# Side-chain replacements in a minibinder for PanD regulatory factor

A lone phenylalanine sits among the arginines and lysines of this site on PanD regulatory factor from Escherichia coli. The binder is a 73-residue helical miniprotein. All structures and binding effects described here are computed, not measured.

Target sequence: MKLTIIRLEKFSDQDRIDLQKIWPEYSPSSLQVDDNHRIYAARFNERLLAAVRVTLSGTEGALDSLRVREVTRRRGVGQYLLEEVLRNNPGVSCWWMADAGVEDRGVMTAFMQALGFTAQQGGWEKC

Starting binder: MFMPTADELIAEVRAEADAENLEEEEMFDLVDFILYMKVVRKYEDQMTEADYEEMRRVREAGREFVKEYVANR

Computed backbone of the complex, before any changes:
């Protein structure tokens, strides 16, 4: 039993099922994945429990679609996911996450601030 | 004692399954995830063979509950 943060470059059949549950608004086959469009996920026993999209441009990184499956909410998975994303992309000097699609901005602000982000108009920034 | 009892594990799994309408395989994963987060992640370096045996018994009780829960819904 092990929780790991992984970069998804290819999707297994199980990954596609789990991503559909994490992101019901996206078709897994339509997700762009390349060196500058990355998907990081929290994996436990071959199941994906959370995911986030990363877009890299020079020394800037954008986070979007951060989602933790309901079964694992309030257990620290989202924080671990983002901590490892930041650790695995050390060439990024400024991170941005837009507030579009965020259900509770107050809760998300507290979460992002714990990770060192600062609330800005339209989202959160860490530089 | 850091090990949850079987009853405590089952209560948590039932609560999440009722709240989220979880599929059977998701419930099996939840059993393992709870034990990982509460026990393995925190205490792995301190666990004895007896602790692993007890965790195995608690896990099996949780999995048996899942089968019964799904069969009766």
């Amino acid at each position: 039993m092990k929780l790991t943060i992984i970069r998804l470059e290819k999707f297994s059949d199980q990954d596609r099922i789990d991503l559909q549950k994490i992101w019901p608004e996206y078709s897994p086959s339509s997700l762009q994945v390349d060196d500058n469009h990355r998907i990081y996920a929290a994996r436990f026993n071959e199941r994906l429990l959370a995911a986030v999209r990363v877009t890299l441009s020079g020394t800037e990184g954008a986070l979007d679609s951060l989602r933790v499956r309901e079964v694992t909410r309030r257990r620290g998975v989202g924080q671990y996911l983002l901590e490892e994303v930041l650790r695995n992309n050390p060439g990024v000097s400024c991170w941005w996450m837009a507030d579009a699609g965020v259900e509770d901005r107050g809760v998300m602000t507290a979460f992002m601030q714990a990770l060192g982000f600062t609330a800005q108009q339209g989202g959160w920034e860490k530089c | 004692m850091f090990m949850p009892t079987a009853d405590e594990l089952i209560a948590e799994v039932r609560a999440e399954a009722d709240a989220e309408n979880l599929e059977e395989e998701e419930m099996f994963d939840l059993v393992d995830f709870i034990l990982y987060m509460k026990v393995v992640r925190k205490y792995e370096d301190q666990m004895t063979e007896a602790d692993y045996e007890e965790m195995r018994r608690v896990r099996e009780a949780g999995r048996e509950f899942v089968k019964e829960y799904v069969a009766n819904r």

Each design is compared with the parent sequence, the best one so far. The first parent is the starting binder, which cannot be placed reliably on the target.

## E12Y

What does tyrosine do at binder position 12, in helix 1? It is predicted to be harmless, but no help. Neither version docks convincingly, so there are no contacts to compare, and the parent stays.

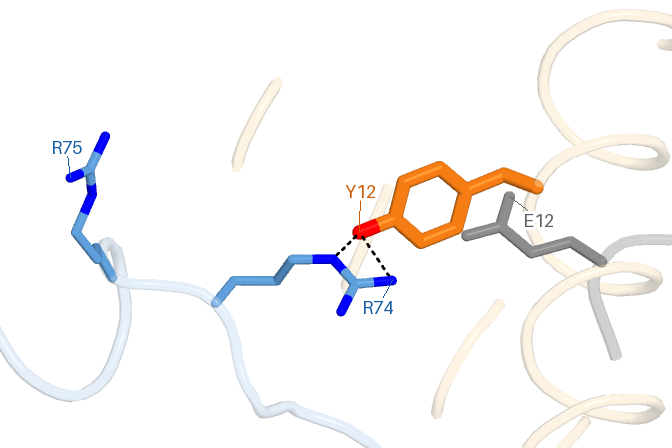
E12Y, with the old side chain in gray, the new one in orange and target R74 and R75 in blue. In every panel, a dashed line is a polar contact in that particular model; the text goes by what most predictions agree on, which may be fewer bonds.

## E25Y and Y36D

What if helix 2 gains a tyrosine at 25 and trades another for aspartate at 36? The pair is predicted to impair binding and is dropped. With placement still uncertain, contacts cannot say why.

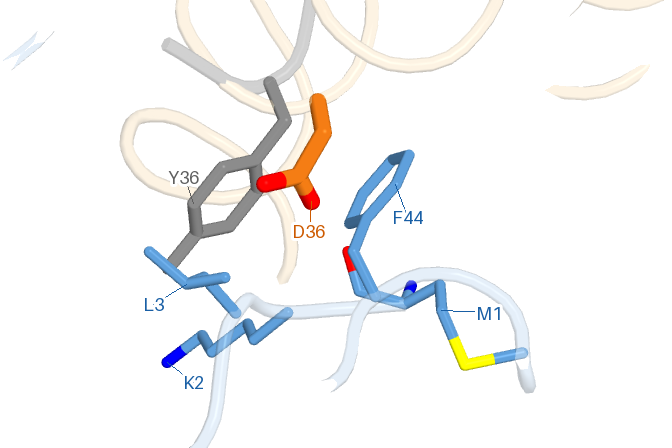
Y36D with target M1, K2, L3 and F44.

## N21G and E26D

How do a loop glycine and a shorter acid in helix 2 fare? They are predicted to improve binding greatly, and both carry forward. The binder now has a defined position, with D26 forming a salt bridge to target R69 despite the nearby negative charge of target E70. Binder G21 makes no lasting contact. This comparison alone cannot divide the credit.

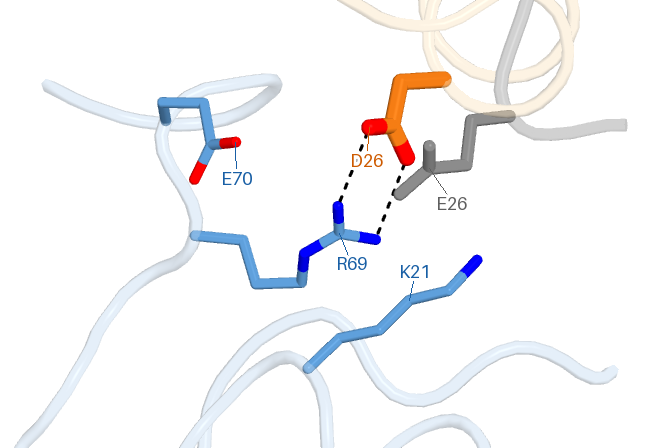
E26D with target K21, R69 and E70.

## F33I and Y36W

What follows from changing two aromatic residues in helix 2? The replacements are predicted to be harmful and are not kept. Binder F33 rests against target F44, T72, R75 and V77; isoleucine gains L49 but loses R75 and V77. At binder position 36, tryptophan exchanges target K2 for Y80. Either shape may fit less well.

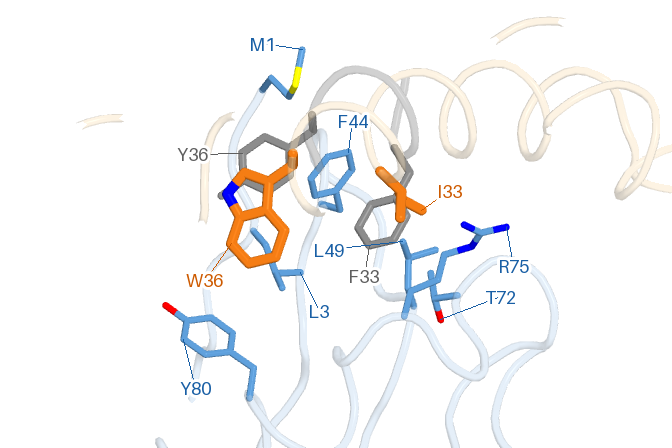
F33I and Y36W with target M1, L3, F44, L49, T72, R75 and Y80.

## E16W and E25V

Can hydrophobic residues stand in for a glutamate on each helix? This design is predicted to impair binding severely and is rejected. In the parent, E16 only grazes the target, while E25 forms salt bridges with target K21 and R47. Valine cannot pair with those charges, which may explain why reliable docking disappears, though the bulky tryptophan could contribute.

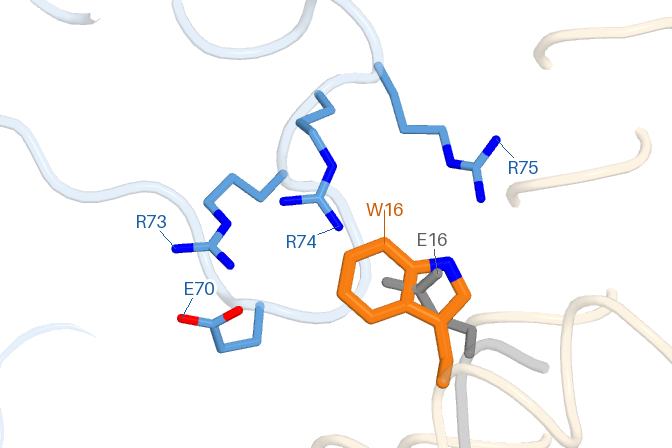
E16W with target E70, R73, R74 and R75.

## E25D and D26E

Does the order of these neighboring helix 2 acids matter? Swapping them is predicted to be harmful, so the parent stands. Charge is unchanged, yet the binder loses its defined position. Pairing with target K21, R47 and R69 probably depends on reach as well.

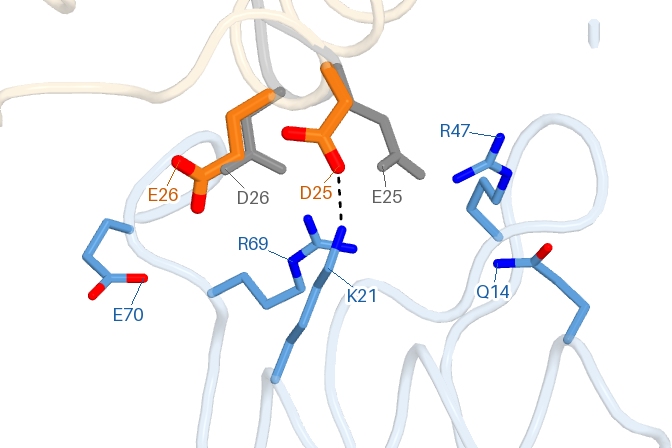
E25D and D26E with target K21, R47, R69 and E70.

## D26E

What about lengthening residue 26 alone? The replacement is predicted to be very harmful and is discarded. An extra methylene in the partner of target R69 leaves the binder without a reliable placement, even with G21 present. Aspartate therefore appears essential to the earlier gain, perhaps by positioning its carboxylate better between target R69 and E70.

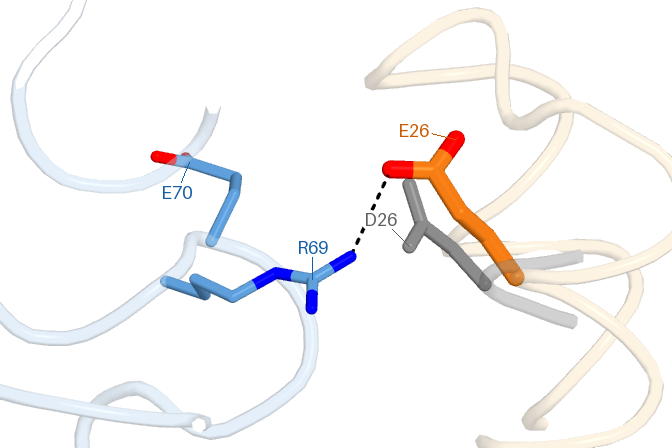
D26E with target R69 and E70.

## D29I

What happens when an acid in helix 2 becomes isoleucine? Binding is predicted to improve greatly, and I29 enters the parent sequence. A salt bridge to target R47 gives way to packing against R47 and V71, while binder L22 gains target V71 and binder F33 gains target L49. Arginine has a hydrocarbon stem, and covering it and the valine seems to matter more here than pairing charges.

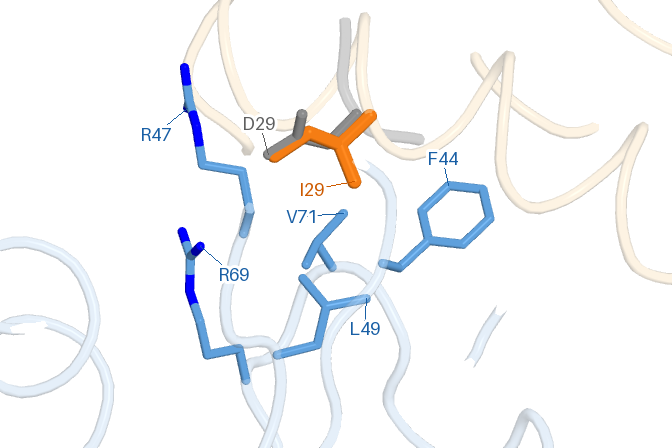
D29I with target F44, R47, L49, R69 and V71.

## E20K and D26W

How does the binder respond to lysine in helix 1 and tryptophan in helix 2? Together they are predicted to impair binding sharply, and neither is kept. Residue 20 still touches target E70 but loses its salt bridges to R73 and R74. Binder W26 lies against target R47, L49, R69 and V71, but cannot form the R69 salt bridge. Broader packing apparently fails to repay the lost charge pairs.

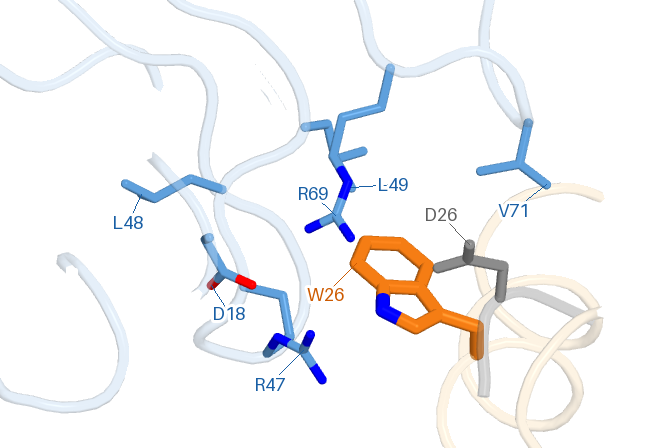
D26W with target R47, L49, R69 and V71.

## E16K and Y36Q

What do lysine at 16 and glutamine at 36 bring? The combination is predicted to be very harmful and is set aside. Binder K16 gives up a salt bridge with target R75 and sits near positive R74, although it hydrogen-bonds to the E70 backbone. Binder Q36 retains target M1 and F44 but loses K2 and L3, including tyrosine's hydrogen bond to the L3 backbone. Both changes plausibly carry a cost.

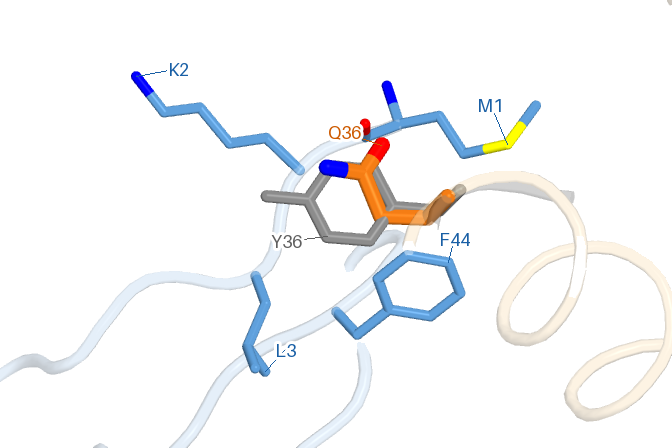
Y36Q with target M1, K2, L3 and F44.

## I29D and M37E

What if two hydrophobic residues in helix 2 become acids? This is predicted to impair binding, and the parent remains. Binder E37 gains a salt bridge to target R75, but D29 only skims target F44 and R47. Given the result for D29I alone, losing isoleucine's packing is the likelier cause.

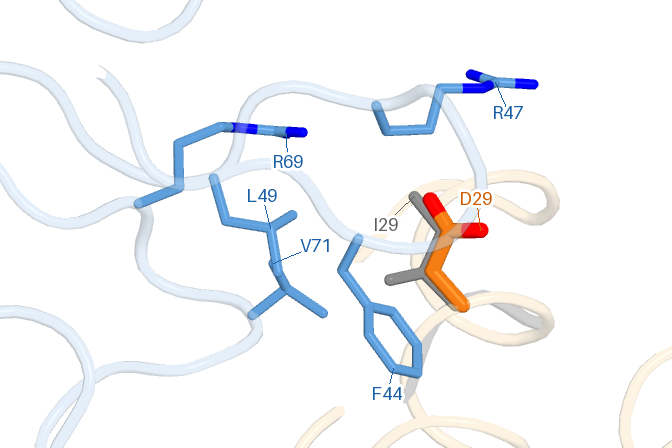
I29D with target F44, R47, L49, R69 and V71.

## E12R and E25D

How does a charge reversal at 12 combine with a shorter acid at 25? The pair is predicted to be harmful and goes no further. Binder D25 preserves the salt bridges to target K21 and R47. Binder R12, however, brings positive charge to target R75, formerly the partner of E12, and binder E20 loses its bridge to target R73. Repulsion is a reasonable explanation, though it is not tested alone.

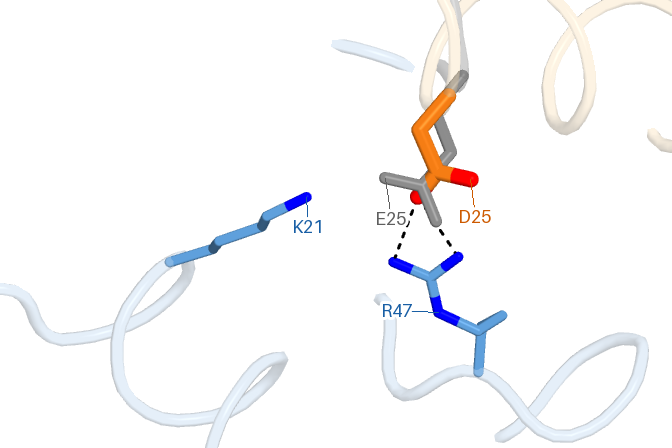
E25D with target K21 and R47.

## I29W and Y36W

Is there room for tryptophan at both 29 and 36? These replacements are predicted to impair binding severely and are abandoned. The parent's I29 meets target R47 and V71, and its Y36 covers the target's N-terminus, whereas this design has no dependable placement. Crowding by either large ring is possible.

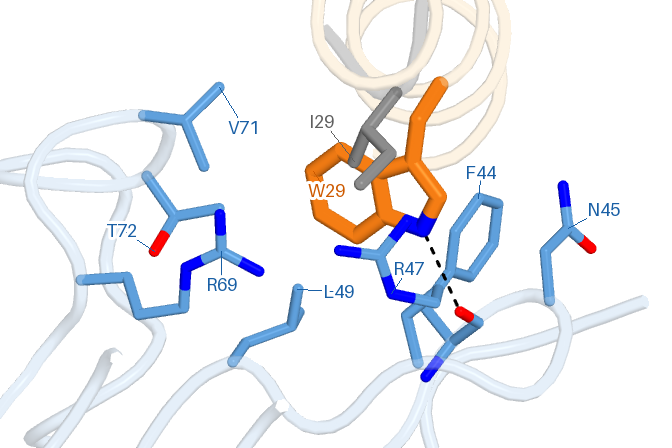
I29W with target F44, R47, L49 and V71.

## D7E and D18E

Does lengthening two acids in helix 1 matter? It is predicted to be harmless, with no real gain, so the parent is retained. Neither position holds a contact with the target before or after, which probably explains the tolerance.

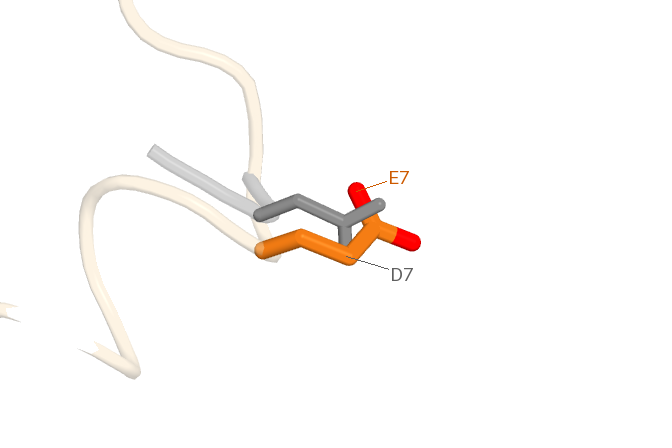
D7E, with no target residue near enough to draw.

## E16N and M37E

What if an acid leaves position 16 and appears at 37? The move is predicted to be helpful, and both replacements carry forward. Target R75 switches its salt bridge from binder E16 to E37, where methionine had hardly reached it; N16 now only brushes it. R75 may be better served from helix 2, but neither replacement is tested alone.

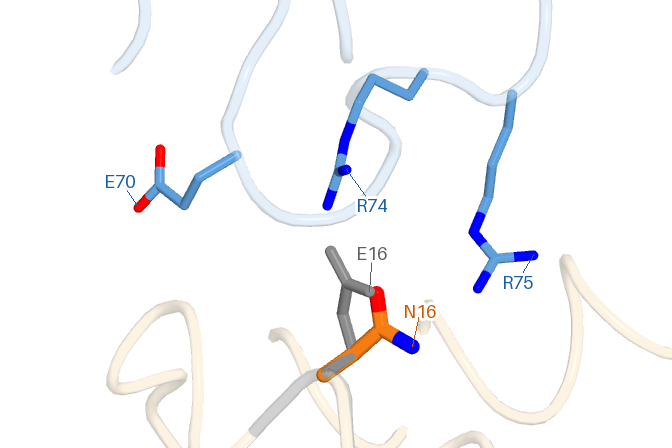
E16N with target E70, R74 and R75.

## V40M

What does a longer hydrophobic side chain do farther along helix 2? Binding is predicted to stay about the same, and valine remains. Binder M40 settles against target M1, which valine scarcely touches, while binder L30 loses target R75. An added contact need not bring a net gain.

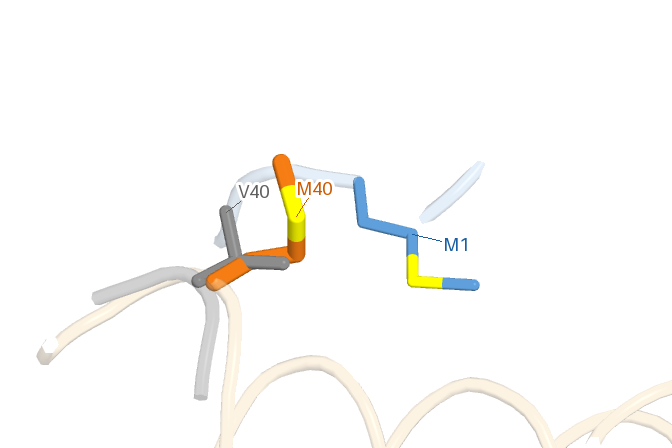
V40M with target M1.

## N16Q and E37Q

How do glutamines fare at 16 and 37? They are predicted to be harmless but offer no advantage, and are not adopted. Binder Q16 hydrogen-bonds to target R75 and the backbone of E70 and V71. Binder Q37 trades its salt bridge for a hydrogen bond to the R75 backbone, and binder E20 loses its bridge to target R73. The new bonds may offset those losses.

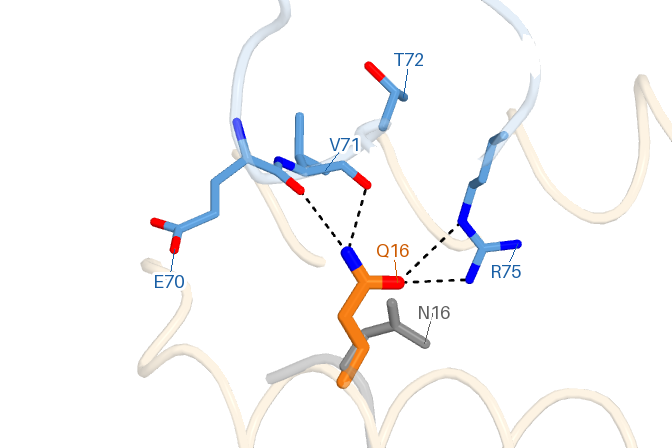
N16Q with target E70, V71, T72 and R75.

## The resulting sequence

The best design overall carries E16N, N21G, E26D, D29I and M37E, and is predicted to bind far better than the starting binder.

Final binder: MFMPTADELIAEVRANADAEGLEEEDMFILVDFILYEKVVRKYEDQMTEADYEEMRRVREAGREFVKEYVANR

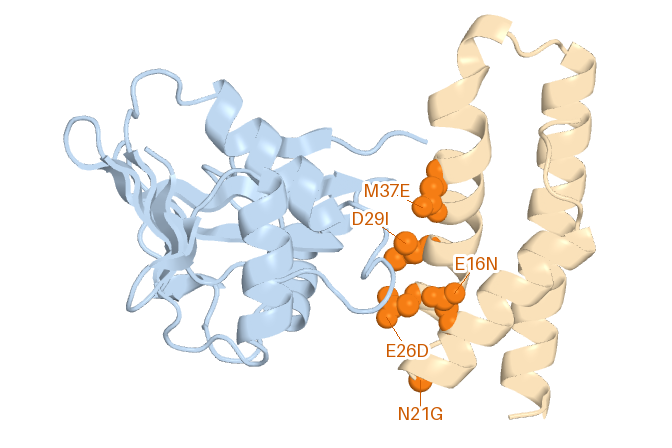
The final complex, with the target in pale blue, the binder in pale orange and side chains that differ from the start as orange spheres.

## What this target wants from a binder

The predictions favor a hydrophobic face on helix 2: isoleucine at 29 against target R47, L49 and V71, phenylalanine at 33 against target F44 and its neighbors, and tyrosine at 36 across the target's N-terminus.

Around that face, they favor acids. Binder E12 and E37 pair with target R75, binder E20 with target R73, and binder E25 with target K21 and R47. Position 26 specifically calls for aspartate opposite target R69, whereas glutamines at 16 and 37 together are tolerated.

The clearest things to avoid are glutamate at 26 and aspartate at 29. On the evidence of paired replacements only, the predictions also disfavor positive charges at 12, 16 and 20, uncharged residues at 25, tryptophan at 16, 26, 29 or 36, and loss of the rings at 33 and 36.